The target was a hemerythrin family protein from Pseudomonadota, or possibly one domain of it, and the binder was a nanobody of 120 residues.

Target sequence: MLRCTIFRIMERGFANSKNDMIDLSEWKPEYSVGNTTLDNQHQKLLQLCKHVSQYQCDGTKASIETFHSILSELAFYAERHFELEEDVLRRVWYPRLQEQIQEHDAYREWLTEFLCVAMHGNIDKSTLQNYLEQWWVGHILDSDMQYSCYLKK

Starting nanobody sequence: QVQLQESGGGLVQPGGSLRLSCTASESIKLTFDMGWYRQISGKERELVARIRFISNSTDYSDSVKGRFTITRDNTKNTVYLQMNSLKRGDTAVYYCNARILIRPRYENIWGQGTQVTVSS

Co-folded model of the target and the binder:
């Protein structure tokens, strides 16, 4: 089974306007997937994405190093989250686990490429912010919500 | 919906040149990469050239390296393939491909293909 493709997502607006995006820094009970540990990790990940978005990099070496540190924290925490999430879903025999793994792999590929470019001083913050918001919104609110019924809920 | 529209194919003599273009129907802010594949009759589709949007780095198959050049124009949502020193073995249907994020998944978007024929 290959990746699931849903073109209907393309009919919605992109994050060109802040008014069209959900502010995920404000956790709501409807974002719960029915597992307290995963919910806590989702909240932390959204806080880290907000931190990345709000950090003002002024081009100095120090500000670039700080931005790299913030990105590294996000990358490390996301990896720990993916490991736990996949393990939980494997134990409950979630039938679409492979699709979850493929989404996680796409995130890893993108972020790794971005980090490599950013290490050489070319930081496209608006592209990063747009990617993180689009990916984490879709992952949590669309993909992860599909597995909530397989957990204790 | 994002669609890819190719142009620039045709008939050319050996040693000639063609320039293919591939235009996306909408601005694609979250494009991972775009490129060109070709299908020689009776064979599997193979990579020709690809450009990564984050780094602008390029990849070429060995059979076209030094003869083909891929470039992009972000203001026009367009990727070009300049094909120089064409050989009969370059005859194929050329397909544009893009990997884009359609939240939260990557999609492979393909064009319809354009025929390139190299013959005397």

The site lay on target helices between Glu99 and Ser143, where acidic residues mingled with aromatic ones such as Trp110, Tyr131 and Trp135. Numbering runs sequentially along each chain and follows no antibody scheme. All structures and binding effects were computed, and none was measured experimentally. The starting nanobody could not be placed on the target with confidence.

The first round combined R52S in CDR2 with R105L and Y106D in CDR3, which was predicted to be detrimental to binding. The substitutions removed positive charge and added negative charge, plausibly a poor match for an acidic surface. Neither design had a reliable pose, however, so no contact could explain the result, and the starting sequence was kept.

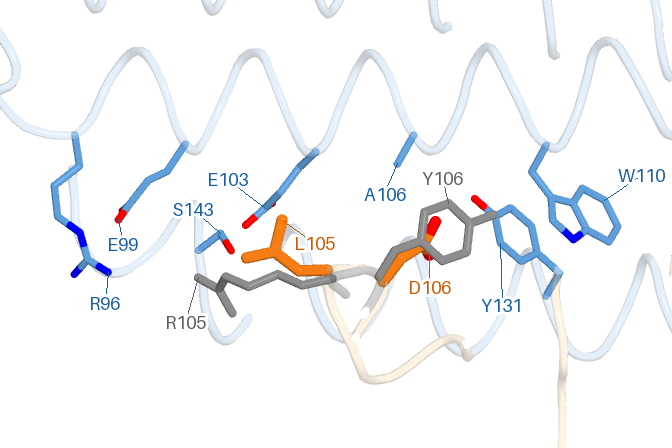
R105L and Y106D near target Glu99, Glu103 and Ala106, with old side chains in gray, new ones in orange and target residues in blue. These views use one predicted model apiece and draw its polar contacts as dashes; the text goes by what most predictions agree on, which may be fewer bonds.

When I54L, P104W and Y106F were introduced, predicted binding improved, and a defined pose emerged. In CDR2, Leu54 rested against target Trp110, Glu113 and Phe114. In CDR3, Trp104 lay against target Met10, Glu103, Trp135, Gly138 and Asp142, with a backbone hydrogen bond to Trp135, while Phe106 covered target Ala106 and Glu109. Burial of these nonpolar side chains probably helped, although their contributions could not be separated. All three were carried forward.

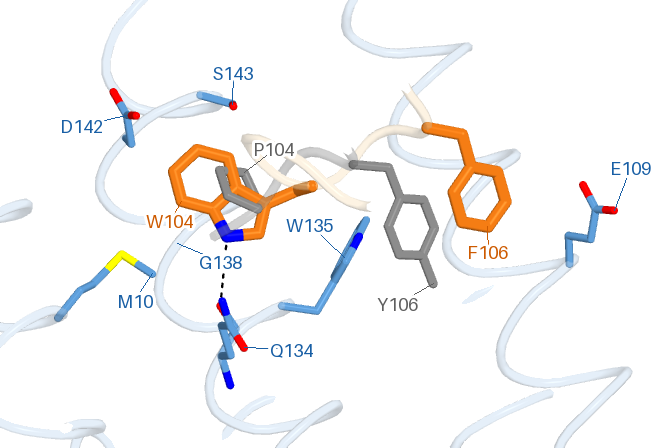
P104W and Y106F with target Met10, Glu109, Trp135 and Asp142.

The predicted outcome for R52F, compared with this new best design, was a large loss. Arg52 of CDR2 had lain against target Glu113 and formed a salt bridge with it, and with phenylalanine there the pose became uncertain. As this was the only change, it suggested that the charge pairing helped anchor the loop. Arg52 was retained.

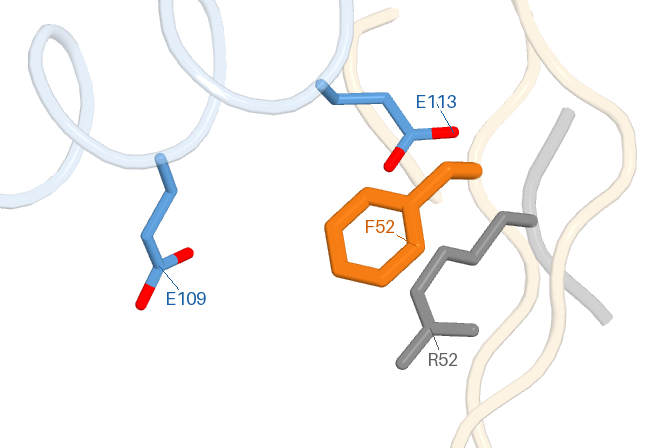
R52F beside target Glu109 and Glu113.

As far as predicted binding went, R103E with F106N was strongly detrimental. The binder's Arg103 had formed a salt bridge with target Asp142, which glutamate would be expected to repel, and asparagine offered less surface than Phe106 to cover target Ala106 and Glu109. Either change might have caused the loss of a dependable pose, and neither was kept.

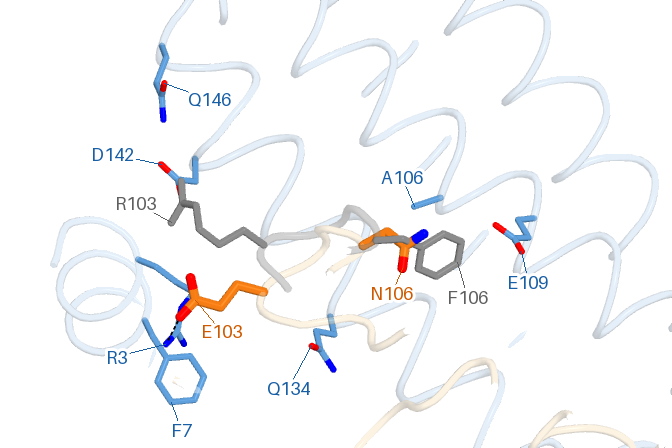
R103E and F106N with target Ala106, Glu109 and Asp142.

With L54T, S57D and R105S introduced, modelled binding weakened greatly. Threonine offered less nonpolar surface than Leu54 to target Trp110 and Phe114, and aspartate put a negative charge where Ser57 had grazed target Glu113. Serine was probably too short to replace Arg105, which had hydrogen-bonded to target Gln102 and lain along Glu103. The variant had no convincing placement and was discarded, with the cause unresolved among the three.

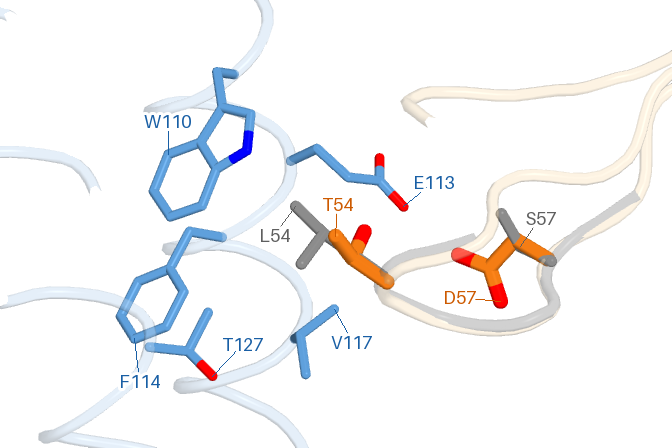
L54T and S57D laid onto the earlier design's pose, near target Trp110, Glu113 and Phe114.

For F32I, R52N and W104L together, the computed outcome against the best design so far was a large loss. Phe32 of CDR1 had sat against target Glu109, Trp110 and Glu113, Arg52 had paired with Glu113, and Trp104 had spread across the surface around Trp135. Every replacement was smaller, so the binder probably gave up contact in all three loops at once. No reliable pose remained, and the set was dropped.

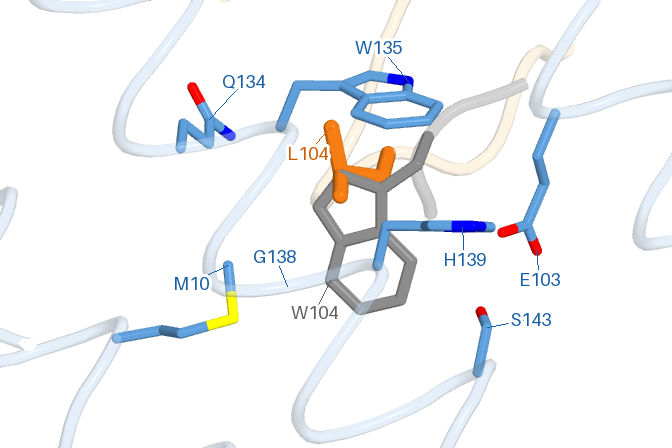
W104L laid onto the earlier design's pose, near target Met10, Glu103 and Trp135.

In terms of predicted binding, W104R was beneficial. Arg104 gave up the tryptophan's contact with target Met10 and the backbone hydrogen bond to Trp135, but still lay against Glu103, Trp135, Gly138 and Asp142, and now also His139. It added salt bridges to target Glu103 and Asp142 and a hydrogen bond to Ser143. Arginine apparently suited this spot because its long chain preserved the packing while its charged tip engaged the surrounding acids. This variant became the best design so far.

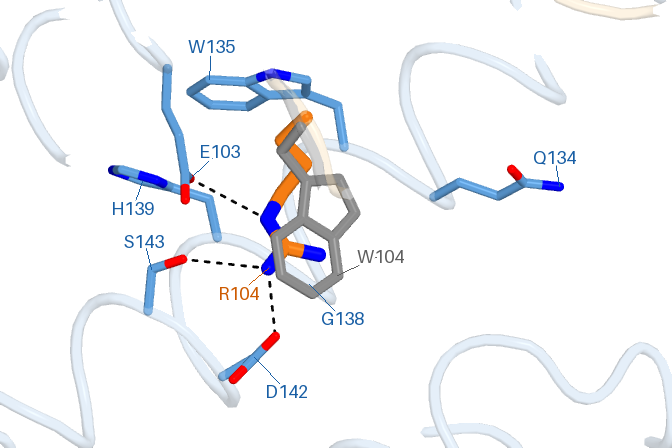
W104R among target Glu103, Trp135, His139, Asp142 and Ser143.

Once F32L and R103Q were introduced, predicted binding weakened. Leu32 reached only target Glu109, whereas the phenylalanine had also met Trp110 and Glu113. Gln103 lost the salt bridge to target Asp142 and merely brushed Glu103. Nearby, the binder's Phe106 traded Glu109 for Trp110, and Arg105 lost contact with Glu99. Reduced coverage at position 32 was a plausible but unisolated cause, and both substitutions were set aside.

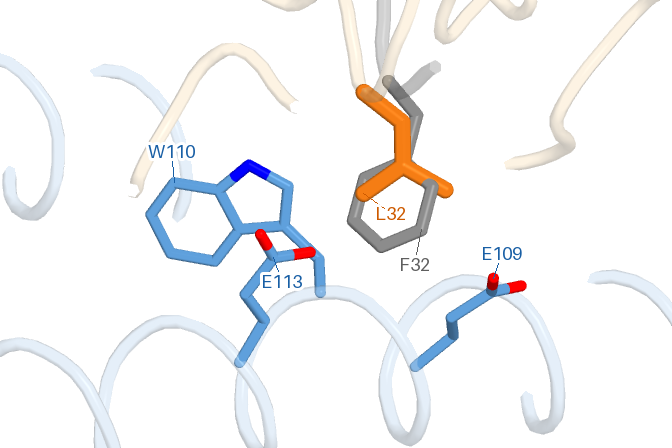
F32L facing target Glu109, Trp110 and Glu113.

The predicted result of R52H, S55N and R105Y, relative to the best design so far, was a loss. His52 touched target Val117 instead of pairing with Glu113, and Asn55 exchanged the serine's hydrogen bond to Glu113 for one to the Val117 backbone and a contact with Ile123. Tyr105 lay along target Gln102, Glu103 and Ala106 and hydrogen-bonded to the Glu103 backbone, but no longer reached Glu99.

The pose shifted, bringing the binder's Leu30 onto target Asn130 and Tyr131, turning Phe32 from Glu109 toward Phe114, and drawing Leu54 off Trp110 and Glu113. The new contacts apparently did not make up for the loosened hold on Glu113, and the variant was not kept.

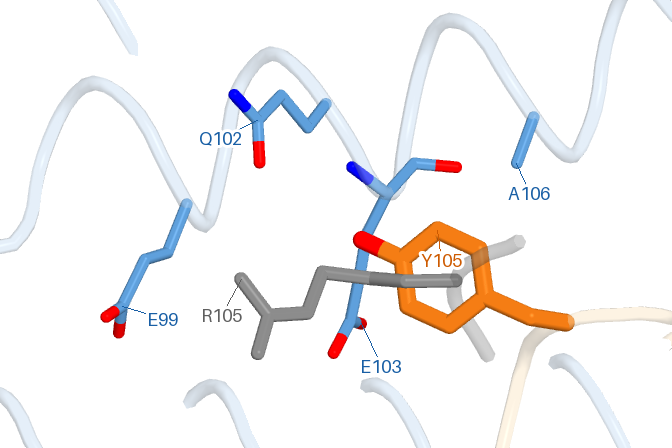
R105Y with target Glu99, Gln102, Glu103 and Ala106.

For modelled binding, F32I with R104E was severely detrimental, leaving no trustworthy pose. Glutamate placed a negative charge where Arg104 had bridged target Glu103 and Asp142, making repulsion a likely factor. Isoleucine also removed the ring that had rested on target Trp110, so the charge reversal could not be held solely responsible. Neither was adopted.

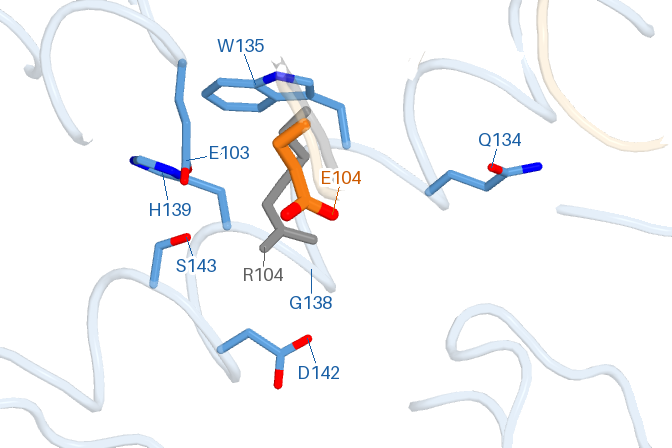
R104E near target Glu103, Trp135 and Asp142.

When R105G alone was introduced, predicted binding weakened sharply. Arg105 had extended along target Glu99, Gln102 and Glu103, whereas glycine made only marginal contact with Ala106. The binder's Leu101 gained contact with target Trp110, but Arg104 left Trp135, and Asp33 came close to the like-charged Glu109 of the target. Removing the side chain thus seemed to disturb neighbouring residues too, perhaps by making CDR3 more flexible. Arg105 stayed.

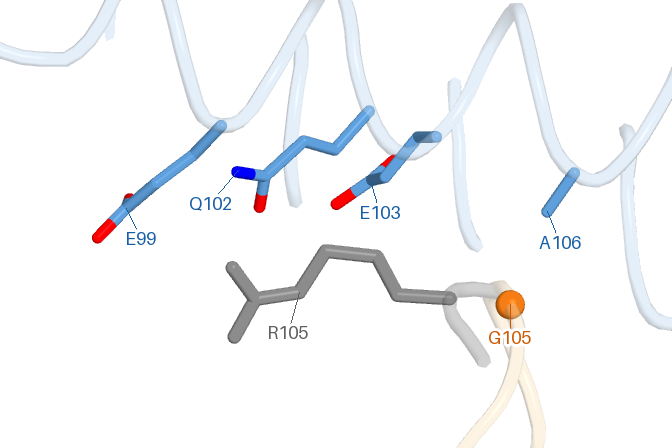
R105G opposite target Glu99, Gln102, Glu103 and Ala106.

Set against the best design so far, the computed outcome for F32N was a loss. Asn32 formed a hydrogen bond to target Glu109 but surrendered the ring's packing against Glu109, Trp110 and Glu113. This single substitution suggested that broad contact was worth more here than an exposed hydrogen bond, and Phe32 was retained.

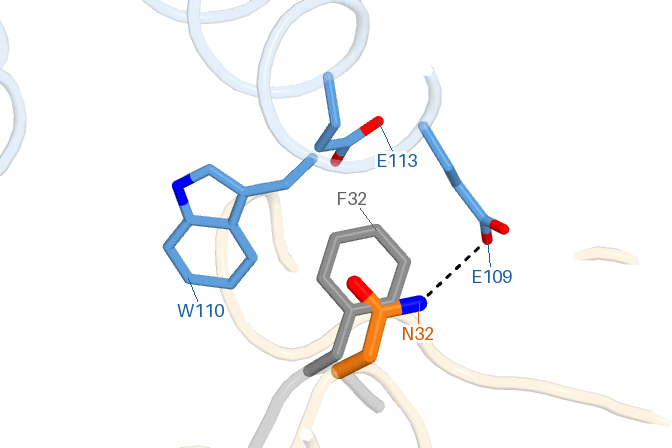
F32N beside target Glu109, Trp110 and Glu113.

Where predicted binding was concerned, R52W with S57W was detrimental. Trp52 still lay against target Glu113 but could not form the salt bridge, while Trp57 reached target Arg3 in place of the serine's slight contact with Glu113. The pose shifted, and the added aromatic bulk seemed a poor exchange for the charge pairing. The pair was dropped.

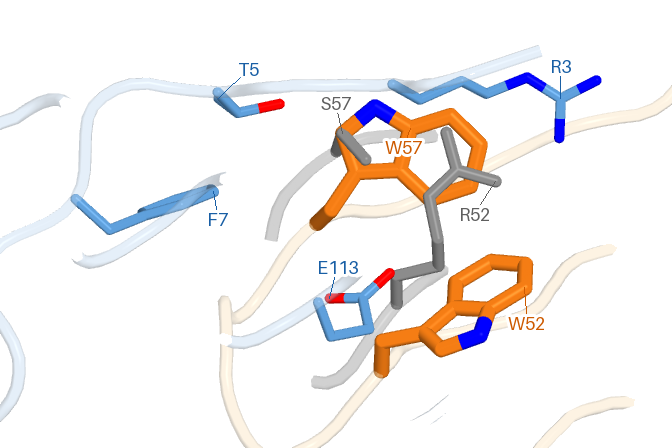
S57W and R52W with target Arg3, Thr5, Phe7 and Glu113.

With R103S and R105K introduced, predicted binding stayed about the same. Ser103 lost the salt bridge to target Asp142 and only skimmed Glu11 and Glu103, while Lys105 kept contact with Gln102 and Glu103 but not Glu99. Unless the two changes offset each other, the salt bridge from binder position 103 was dispensable and lysine was an adequate long cation at 105. The best design so far remained in place.

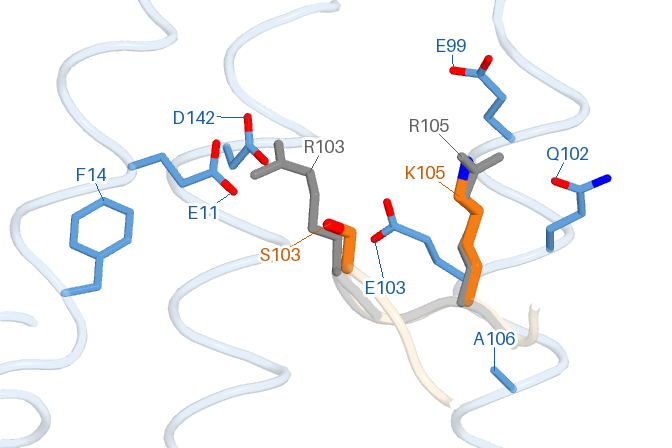
R105K and R103S with target Glu99, Gln102, Glu103 and Asp142.

The predicted outcome for S57R with L101E, compared with the best design so far, was a gain. Where Ser57 had scarcely reached target Glu113, Arg57 formed a salt bridge with it and also leaned on Cys116. In CDR3, Glu101 preserved the leucine's contact with target Tyr131 and added a hydrogen bond to it. An acidic side chain was probably accommodated here because it faced a hydrogen-bond donor. Both substitutions were carried forward, their separate shares unknown.

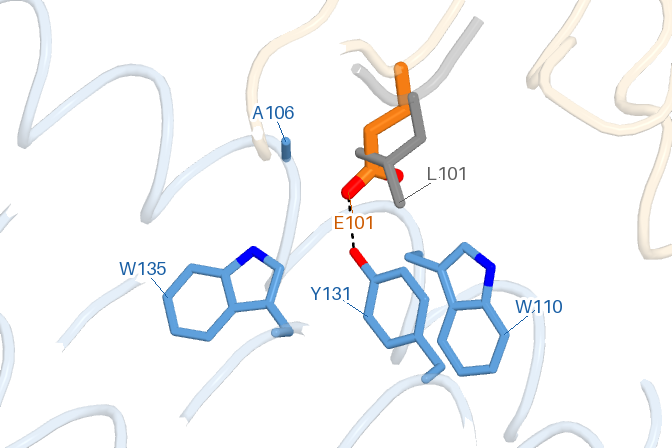
L101E with target Trp110, Tyr131 and Trp135.

As for I102V, its predicted effect on binding was neutral. Neither isoleucine nor valine at this CDR3 position made steady contact with the target, so trimming the side chain presumably changed little at the interface. Ile102 was kept.

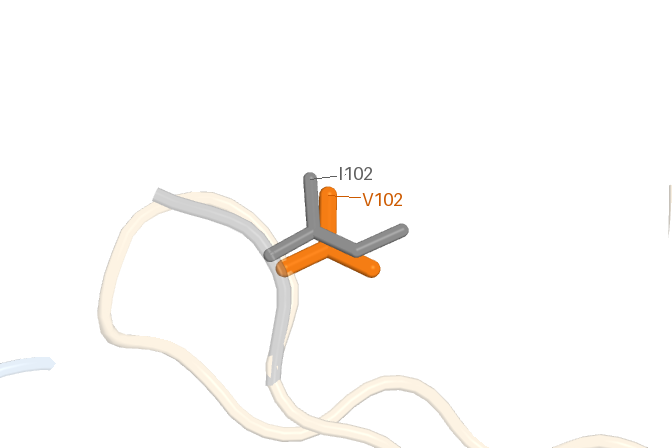
I102V, with no target residue close enough to be drawn.

The best design overall came from the fifteenth round and differed from the start by I54L, S57R, L101E, P104R and Y106F. It was predicted to bind far better than the starting nanobody, with a confidently modelled interface.

Final nanobody sequence: QVQLQESGGGLVQPGGSLRLSCTASESIKLTFDMGWYRQISGKERELVARIRFLSNRTDYSDSVKGRFTITRDNTKNTVYLQMNSLKRGDTAVYYCNARIEIRRRFENIWGQGTQVTVSS

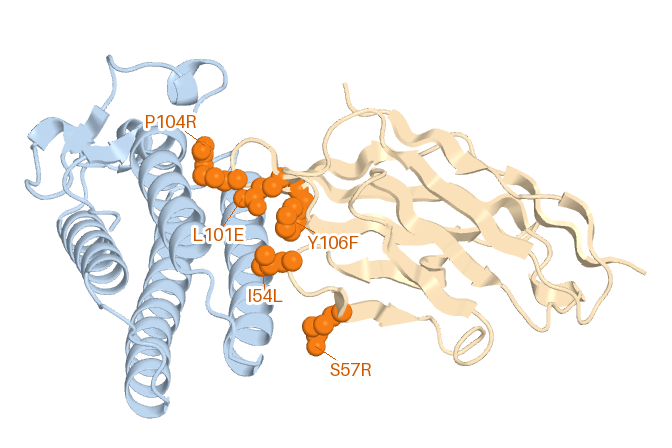
The whole final complex, with the target in pale blue, the binder in pale orange and the side chains that differ from the start as orange spheres.

Taken together, the predictions favored long, positively charged side chains facing the target's acids. In CDR2, Arg52 and Arg57 paired with target Glu113, supported by a hydrogen bond from Ser55. In CDR3, Arg104 bridged target Glu103 and Asp142, Arg105 ran along the helix to pair with Glu99, and Arg99, which was never varied, paired with Glu109. Single substitutions supported arginine at binder positions 52, 104 and 105, although lysine appeared tolerable at 105. Positions 102 and 103 seemed more permissive.

Between these charges, the models favored nonpolar cover: Phe32 and Leu54 against target Trp110, and Phe106 over target Ala106 and Glu109. The best design also carried a hydrogen-bond acceptor, Glu101, facing target Tyr131. The predictions argued against replacing Arg52 with an uncharged residue, shrinking Phe32 or stripping position 105 of its side chain. They also disfavored acidic residues at binder positions 57, 103 and 104, each close to a target carboxylate, although these were tried only alongside other substitutions.